A nanobody and its variants against glycine cleavage system H protein

The target was bacterial glycine cleavage system H protein: MKYTEEHEWLLPDGDDLITVGITSHAAEQLGDVVFVELPEVGTEVSKDDEIVVIESVKAASDILAPLDGEIVEVNEALVDNPGKINDDPQGDAWFFKIKPADLSPMDDYMDDAGYKAFIS

The starting binder was this nanobody, numbered sequentially along its chain: QGQLVESGGGLVQPGGSLRLSCADAGDTFSTSSLAWYRQAPGKERELVARIFINDITDYADFVKGRFTISRDNAKSTLYLQMNSLKPEDTAMYYCARRERGHGLRSIEYWGQGTRVTVSA

Predicted complex (target, then binder):
């Protein structure tokens, strides 16, 4: 699993897909999530595009694309139950799956130890 | 940038009504989360009402259906209709804009406030 400085976790999911969510640290900083807007499946994105809208009691925020690629799946359950992001951010509350144009940027992201040091 | 200017405060008898306005010169009004807060003398500032980016509204428990938050994106103006005013509603009322575009962080802008006094 890899982590970004934007507090995203990135899980390679076989067949060149990456599953993306936010860390427990990020979910704690956001507080109770009240609204999520997910991208459309088939959307082509560039790194740092604003592709998920999140609003919580504390913040109005975006999830940024961690890589160039195509959105191939979204977790529709989050739209009806945004509080799942607070309950299980690194499990059931994944946001989207992306098929990246190039996997090489994954090598520059943090591992578990690197992310733990980053947030301390 | 993004000056927030409140107006519509004043002196009113218990049971009366006021309509607060908040004019926003910024260009992110329609894509922002907006709120009214109040601060009574000697007390901490507290949320009164919020209108989220998706236009869902949330009210503090003490509002009890007496206040209505709304916005007019064409005029870049946030409103708070206050009915059935009580002496405990006496406070300085502030509007706030929560701006997206900063990843998981949001930036919050505040007005200088408008005073509401409810007394016989």
């Amino acid at each position: 699993m890899k982590y970004t400085e934007e507090h995203e976790w990135l899980l390679p999911d076989g067949d060149d897909l990456i599953t993306v969510g936010i860390t427990s640290h990020a979910a704690e900083q956001l507080g109770d999530v009240v609204f999520v807007e997910l991208p459309e499946v088939g959307t082509e994105v560039s790194k740092d595009d604003e592709i998920v809208v999140i609003e919580s009691v504390k913040a109005a925020s975006d999830i940024l694309a961690p890589l160039d690629g195509e959105i191939v799946e979204v977790n529709e359950a989050l739209v009806d139950n945004p509080g799942k992001i607070n309950d299980d951010p690194q499990g059931d509350a994944w946001f989207f799956k992306i098929k990246p144009a190039d996997l090489s940027p994954m090598d520059d992201y943090m591992d578990d130890a690197g992310y733990k040091a980053f947030i301390s | 940038q993004g000056q927030l200017v409140e107006s519509g405060g004043g002196l009113v008898q218990p049971g009366g009504s006021l309509r607060l306005s908040c004019a926003d010169a910024g260009d992110t009004f329609s894509t922002s989360s907006l709120a009214w807060y109040r601060q009574a003398p000697g007390k901490e500032r507290e949320l009164v009402a919020r209108i989220f980016i998706n236009d869902i509204t949330d009210y503090a428990d003490f509002v009890k259906g007496r206040f209505t938050i709304s916005r007019d994106n064409a005029k870049s103006t946030l409103y708070l209709q206050m009915n059935s005013l009580k002496p405990e509603d006496t406070a300085m009322y502030y509007c706030a804009r929560r701006e997206r575009g900063h990843g998981l962080r949001s930036i919050e802008y505040w007005g200088q406030g408008t005073r509401v006094t409810v007394s016989a």

All structures and effects described here were computed, and none was measured.

The first design carried N54M in CDR2, where the asparagine rested against target F35. Following this mutation, the binder was predicted to bind far less tightly than the starting sequence, which served as the reference. No reliable complex emerged, perhaps because the longer methionine lacked room beside F35.

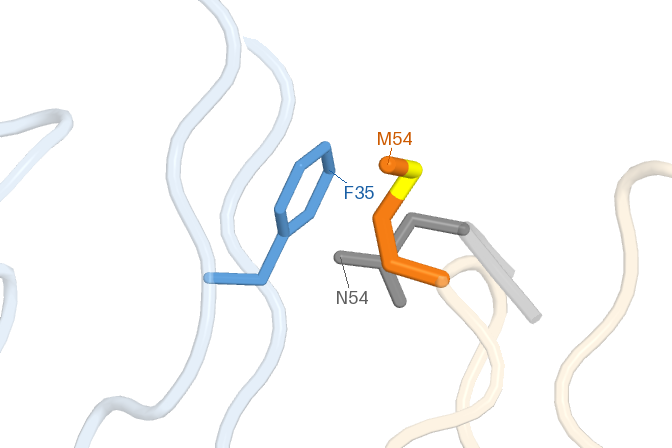
N54M beside target F35, with the old side chain gray, the new one orange and the target blue. The close-ups each come from a single predicted structure, whose polar contacts are dashed; a bond that most other predictions lack is treated as absent in the text.

R98D changed a CDR3 arginine that hydrogen-bonded to the backbone of target S56 and V57 and lay along K58, A59 and A60. Predicted affinity fell steeply, and the binder could not be placed with confidence. Aspartate is short and cannot donate hydrogen bonds to backbone carbonyls, which probably explained the loss.

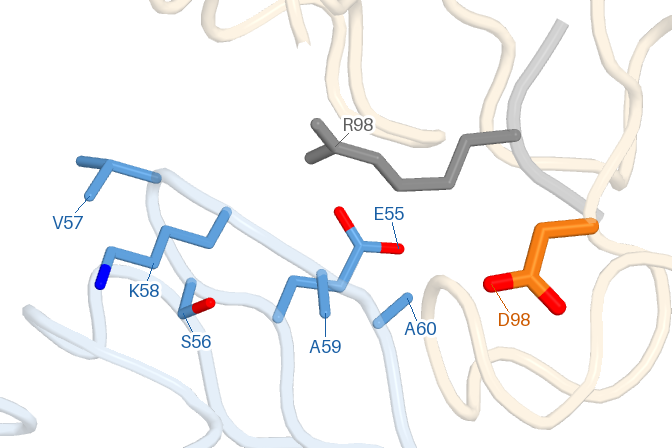
R98D with target residues E55 through A60.

In CDR1, S33N replaced a serine hydrogen-bonded to target E55. The modelled interface weakened greatly. The binding geometry became uncertain, suggesting that the larger amide could not stand in for a compact hydroxyl.

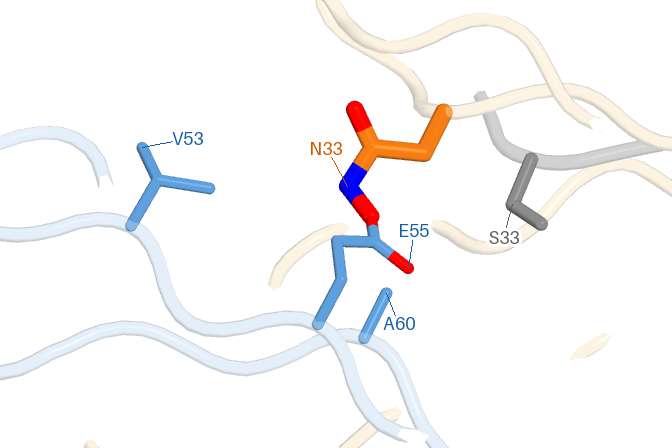
S33N with target V53, E55 and A60.

R105N altered a CDR3 arginine that only grazed target A60 and S61. It yielded a tighter predicted binder and became the new reference. The asparagine was just as peripheral, but binder R98 gained a salt bridge to target E55, and binder R100 met target S61. Binder G101 gained a backbone hydrogen bond to target A60, while it and G103 lost theirs to target D62. The benefit may have come from the loop settling differently.

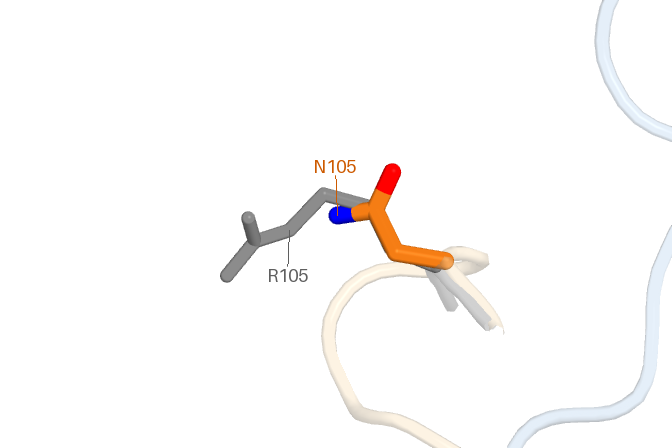
R105N, with no target residue near enough to be shown.

R100V removed a CDR3 arginine that lay against target V53, A60, S61 and D62 and formed a salt bridge with D62. The computed interaction was about as strong as in the reference, which was retained. Valine touched the same residues without the salt bridge, so the charge seemed dispensable. Binder H102 gained contact with target E6, while binder G101 and G103 lost backbone hydrogen bonds to target S61 and E6, respectively.

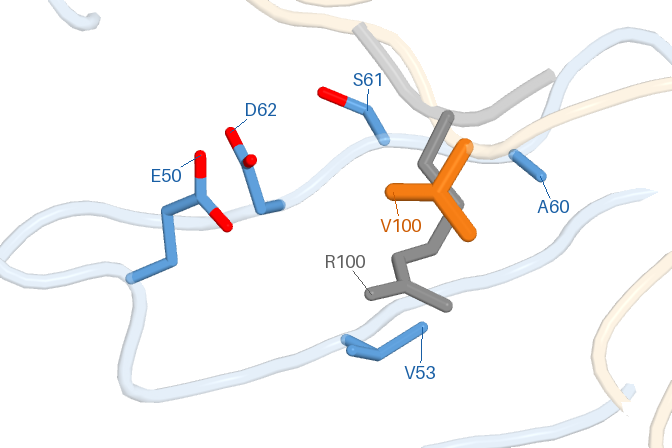
R100V with target E50, V53, A60, S61 and D62.

R98S replaced the arginine that now paired with target E55, hydrogen-bonded to the backbone of S56, V57 and K58, and lay along K58 to A60. Bearing serine, the binder was expected to bind much less strongly. No convincing complex formed, presumably because serine had neither the reach nor the charge for those contacts.

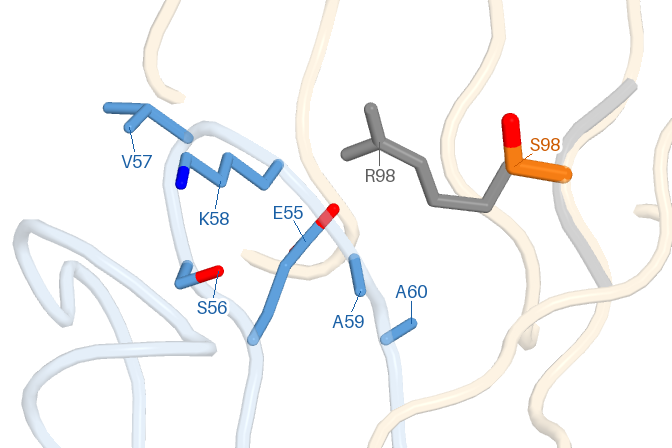
R98S with target residues E55 through A60.

L104P changed a CDR3 leucine that sat against target H7, A26 and L30, its backbone hydrogen-bonded to target S61. This design was predicted to bind less tightly. Proline touched target Q29 and L30, but the bond to S61 was gone and neighboring backbone bonds shifted. Its rigid ring and missing amide hydrogen probably disturbed the loop.

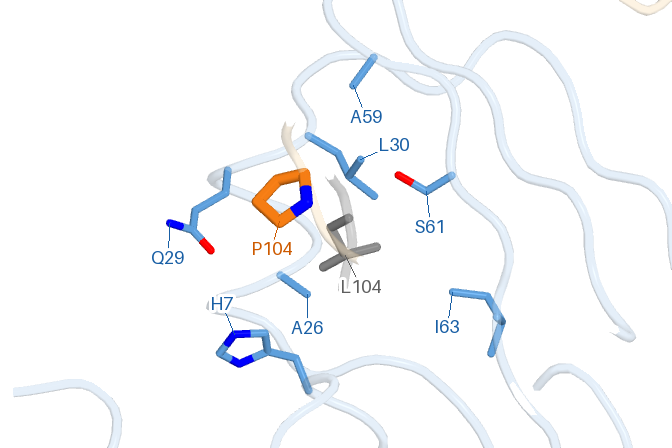
L104P with nearby target residues, including H7, A26, Q29, L30 and S61.

R98H put histidine in place of the arginine spanning target E55 to A60. Computed affinity dropped sharply, and no dependable binding mode was found. A shorter, mostly neutral ring apparently could not engage both the acid and the target backbone.

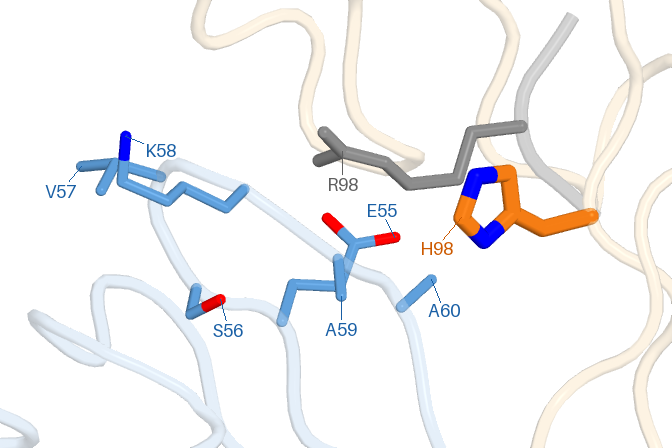
R98H with target residues E55 through A60.

S33D exchanged the serine bonded to target E55 for aspartate. In the model, this severely weakened the interface. The binder's placement was uncertain, and repulsion between neighboring carboxylates was a plausible cause.

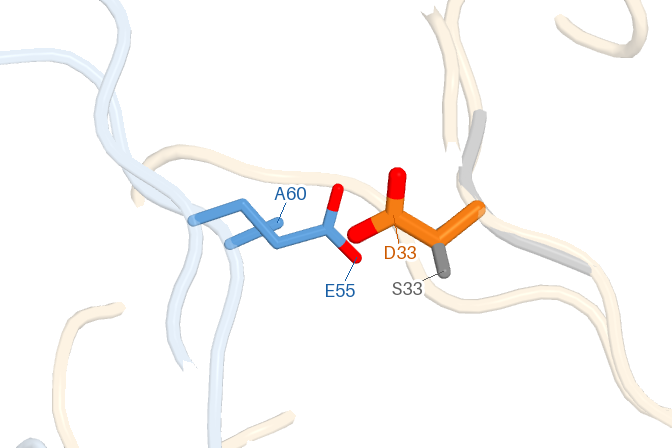
S33D laid onto the earlier design's pose, with target E55 and A60.

R100N replaced the arginine that covered target V53, A60 and S61 and paired with D62. It gave a looser predicted binder. Asparagine hydrogen-bonded to D62 but left V53, and among other shifts, binder L104 lost its backbone bond to target S61. Since valine had been tolerated, nonpolar contact with V53 likely mattered more than a polar bond to D62.

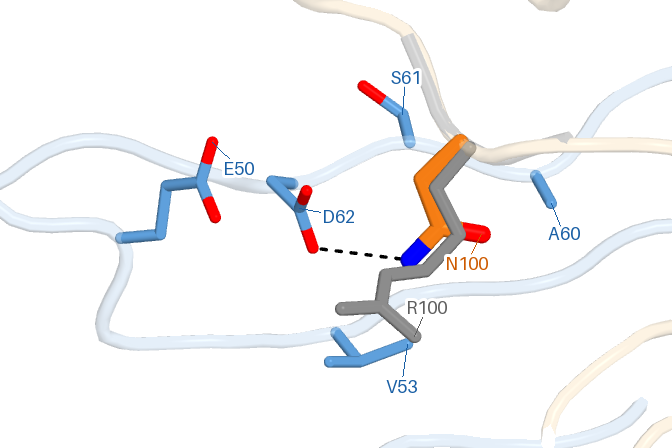
R100N with target E50, V53, A60, S61 and D62.

S33T added a methyl group to the serine that bonded to target E55. Relative to the reference, the predicted interaction was weaker. Threonine kept the hydrogen bond and pressed against E55, but binder I53 lost both its packing and its backbone bond to that glutamate. Even a little extra bulk seemed to crowd this spot.

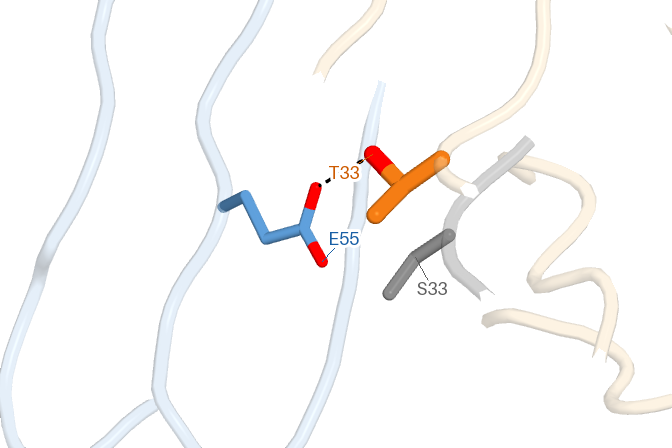
S33T with target E55.

L104G removed the side chain lying against target H7, A26 and L30. The binder bound with roughly unchanged predicted strength, and the reference stood. Glycine kept the backbone bond to target S61, while binder G103 replaced G101 as another partner of S61. The backbone at position 104 thus appeared more important than leucine's packing.

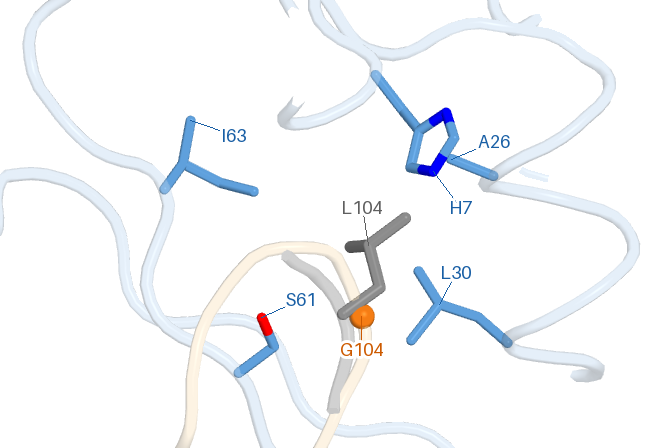
L104G with target H7, A26, L30, S61 and I63.

G103N changed a CDR3 glycine whose backbone hydrogen-bonded to target E6. The design was predicted to bind more tightly and became the reference, now carrying R105N and G103N. Asparagine merely brushed target E5, E6, H7, S61 and D62, without the bond to E6, so the contacts did not explain the gain.

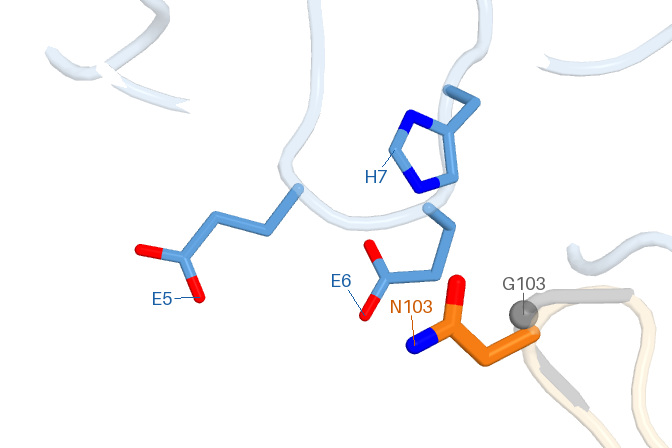
G103N with target E5, E6 and H7.

S106A took the hydroxyl off a CDR3 serine resting on target A60. Modelled affinity fell by a wide margin. Alanine touched target A59 instead, and binder H102 lost a hydrogen bond to target E50. The hydroxyl may have helped hold the loop in position.

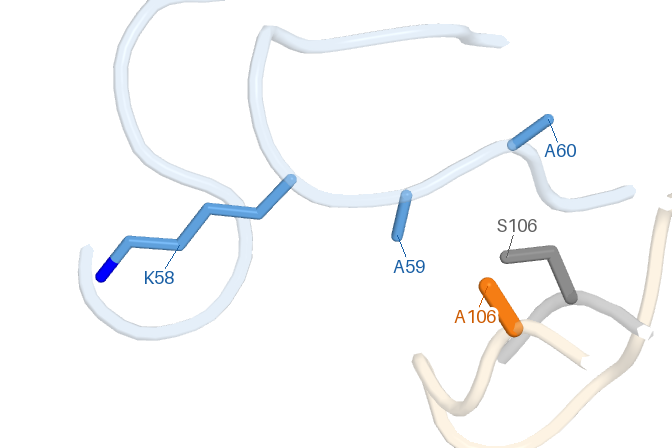
S106A with target K58, A59 and A60.

F52V replaced a CDR2 phenylalanine lying against target V34 and E55. The model indicated a much weaker interface. Valine touched E55 but no longer reached V34, and binder I53 lost its packing and backbone bond to E55. The ring probably both covered V34 and helped position its neighbor.

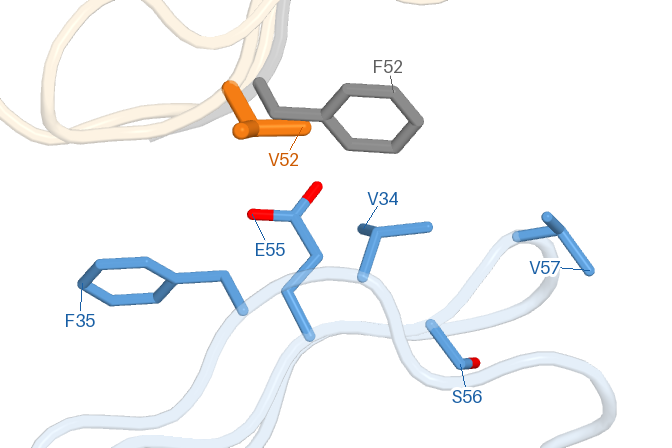
F52V with target V34, F35, E55, S56 and V57.

N103R changed the asparagine that skimmed target E5, E6, H7, S61 and D62. It yielded a binder predicted to be about equivalent to the reference, so asparagine stayed. Arginine formed salt bridges with E5 and E6 and a backbone bond to E6. The cost of shedding water and immobilizing a long side chain may have offset these contacts.

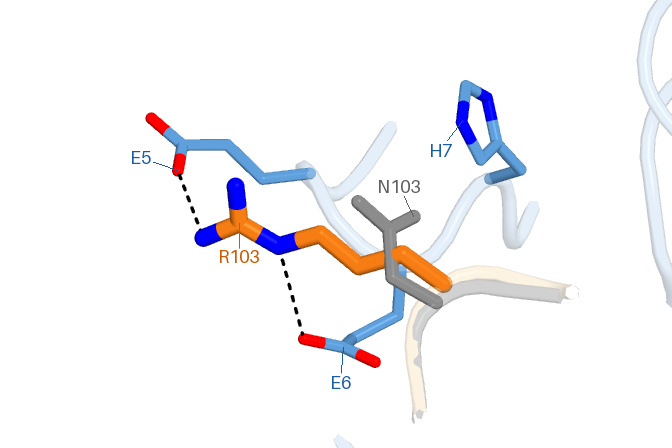
N103R with target E5, E6 and H7.

N54G removed the CDR2 side chain resting on target F35. It made the computed interaction stronger and joined R105N and G103N in the reference. Glycine hardly met F35, but binder I53 gained contact with target V53. Given the methionine result, less bulk here plausibly let CDR2 settle closer.

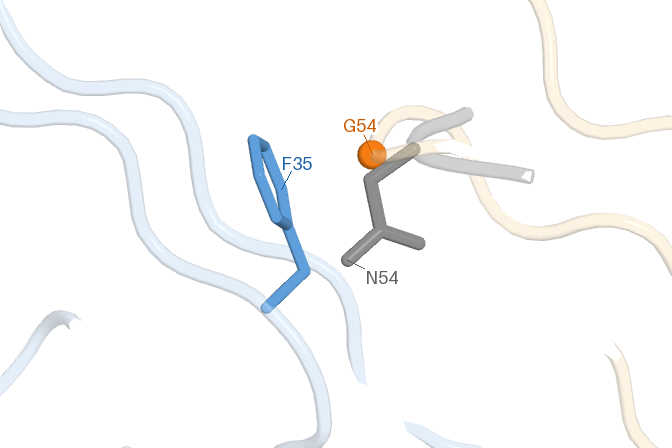
N54G with target F35.

L104D substituted aspartate for the leucine beside target H7, A26 and L30, whose backbone bonded to target S61. Bearing it, the binder was expected to bind far less strongly, and no trustworthy complex resulted. Because glycine had been tolerated, the likely problem was a charge placed against a largely nonpolar patch.

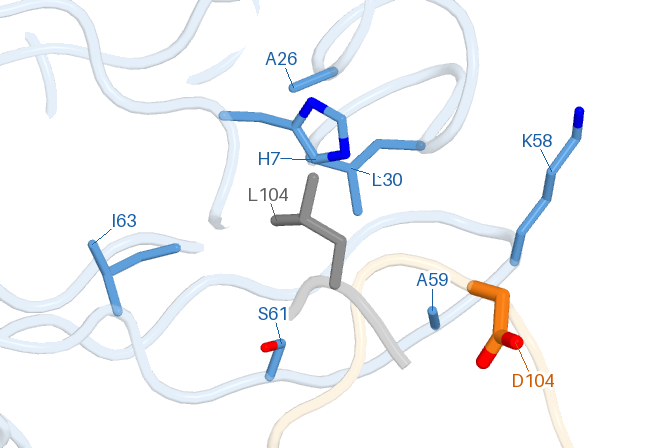
L104D laid onto the earlier design's pose, with target residues including H7, A26, L30 and S61.

I53Y changed a CDR2 isoleucine that touched target F35, V53 and E55 and made a backbone bond to E55. The design was predicted to bind much less tightly. Tyrosine kept all but the packing on E55, yet binder R98 lost its bonds to target S56 and V57, and binder S106 left target A59. The bulky ring may have nudged CDR3 out of place.

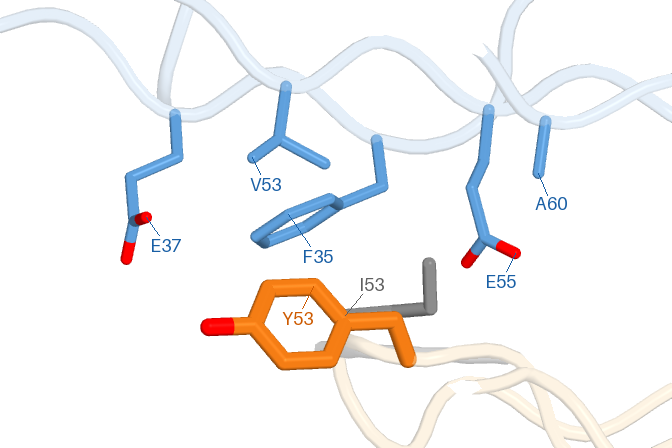
I53Y with target F35, E37, V53, E55 and A60.

The best design combined N54G, G103N and R105N, and its predicted binding ranked far above that of the start: QGQLVESGGGLVQPGGSLRLSCADAGDTFSTSSLAWYRQAPGKERELVARIFIGDITDYADFVKGRFTISRDNAKSTLYLQMNSLKPEDTAMYYCARRERGHNLNSIEYWGQGTRVTVSA

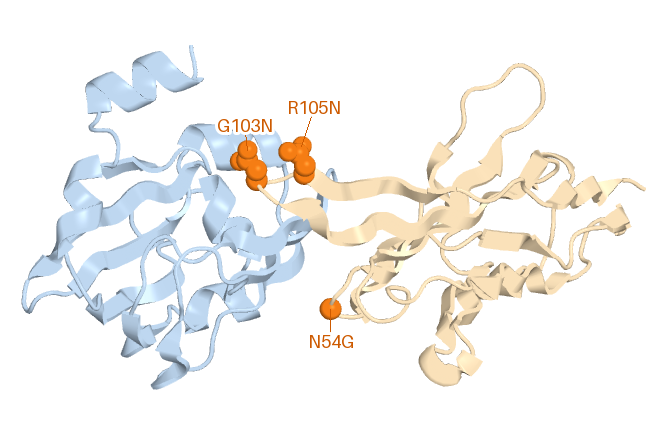
The final complex, with the target pale blue, the binder pale orange and the side chains that differ from the start as orange spheres.

Overall, the predictions favored a binder that gripped the target from E55 to D62. Around target E55, they called for a small hydroxyl at binder S33, an aromatic ring at F52, a branched aliphatic side chain at I53, and arginine at position 98, which reached both the acid and the adjoining target backbone. Along CDR3, they favored serine at 106, a side chain at 100 able to touch target V53, and a backbone at 104 free to bond with target S61. Glycine at binder position 54 and asparagine at 103 and 105 did well despite little direct contact, whereas extra salt bridges from 103 brought no clear benefit.

The predictions disfavored added bulk at binder positions 33, 53 and 54, aspartate at 33, 98 and 104, asparagine at 100, proline at 104, and the smaller replacements tried for F52, R98 and S106.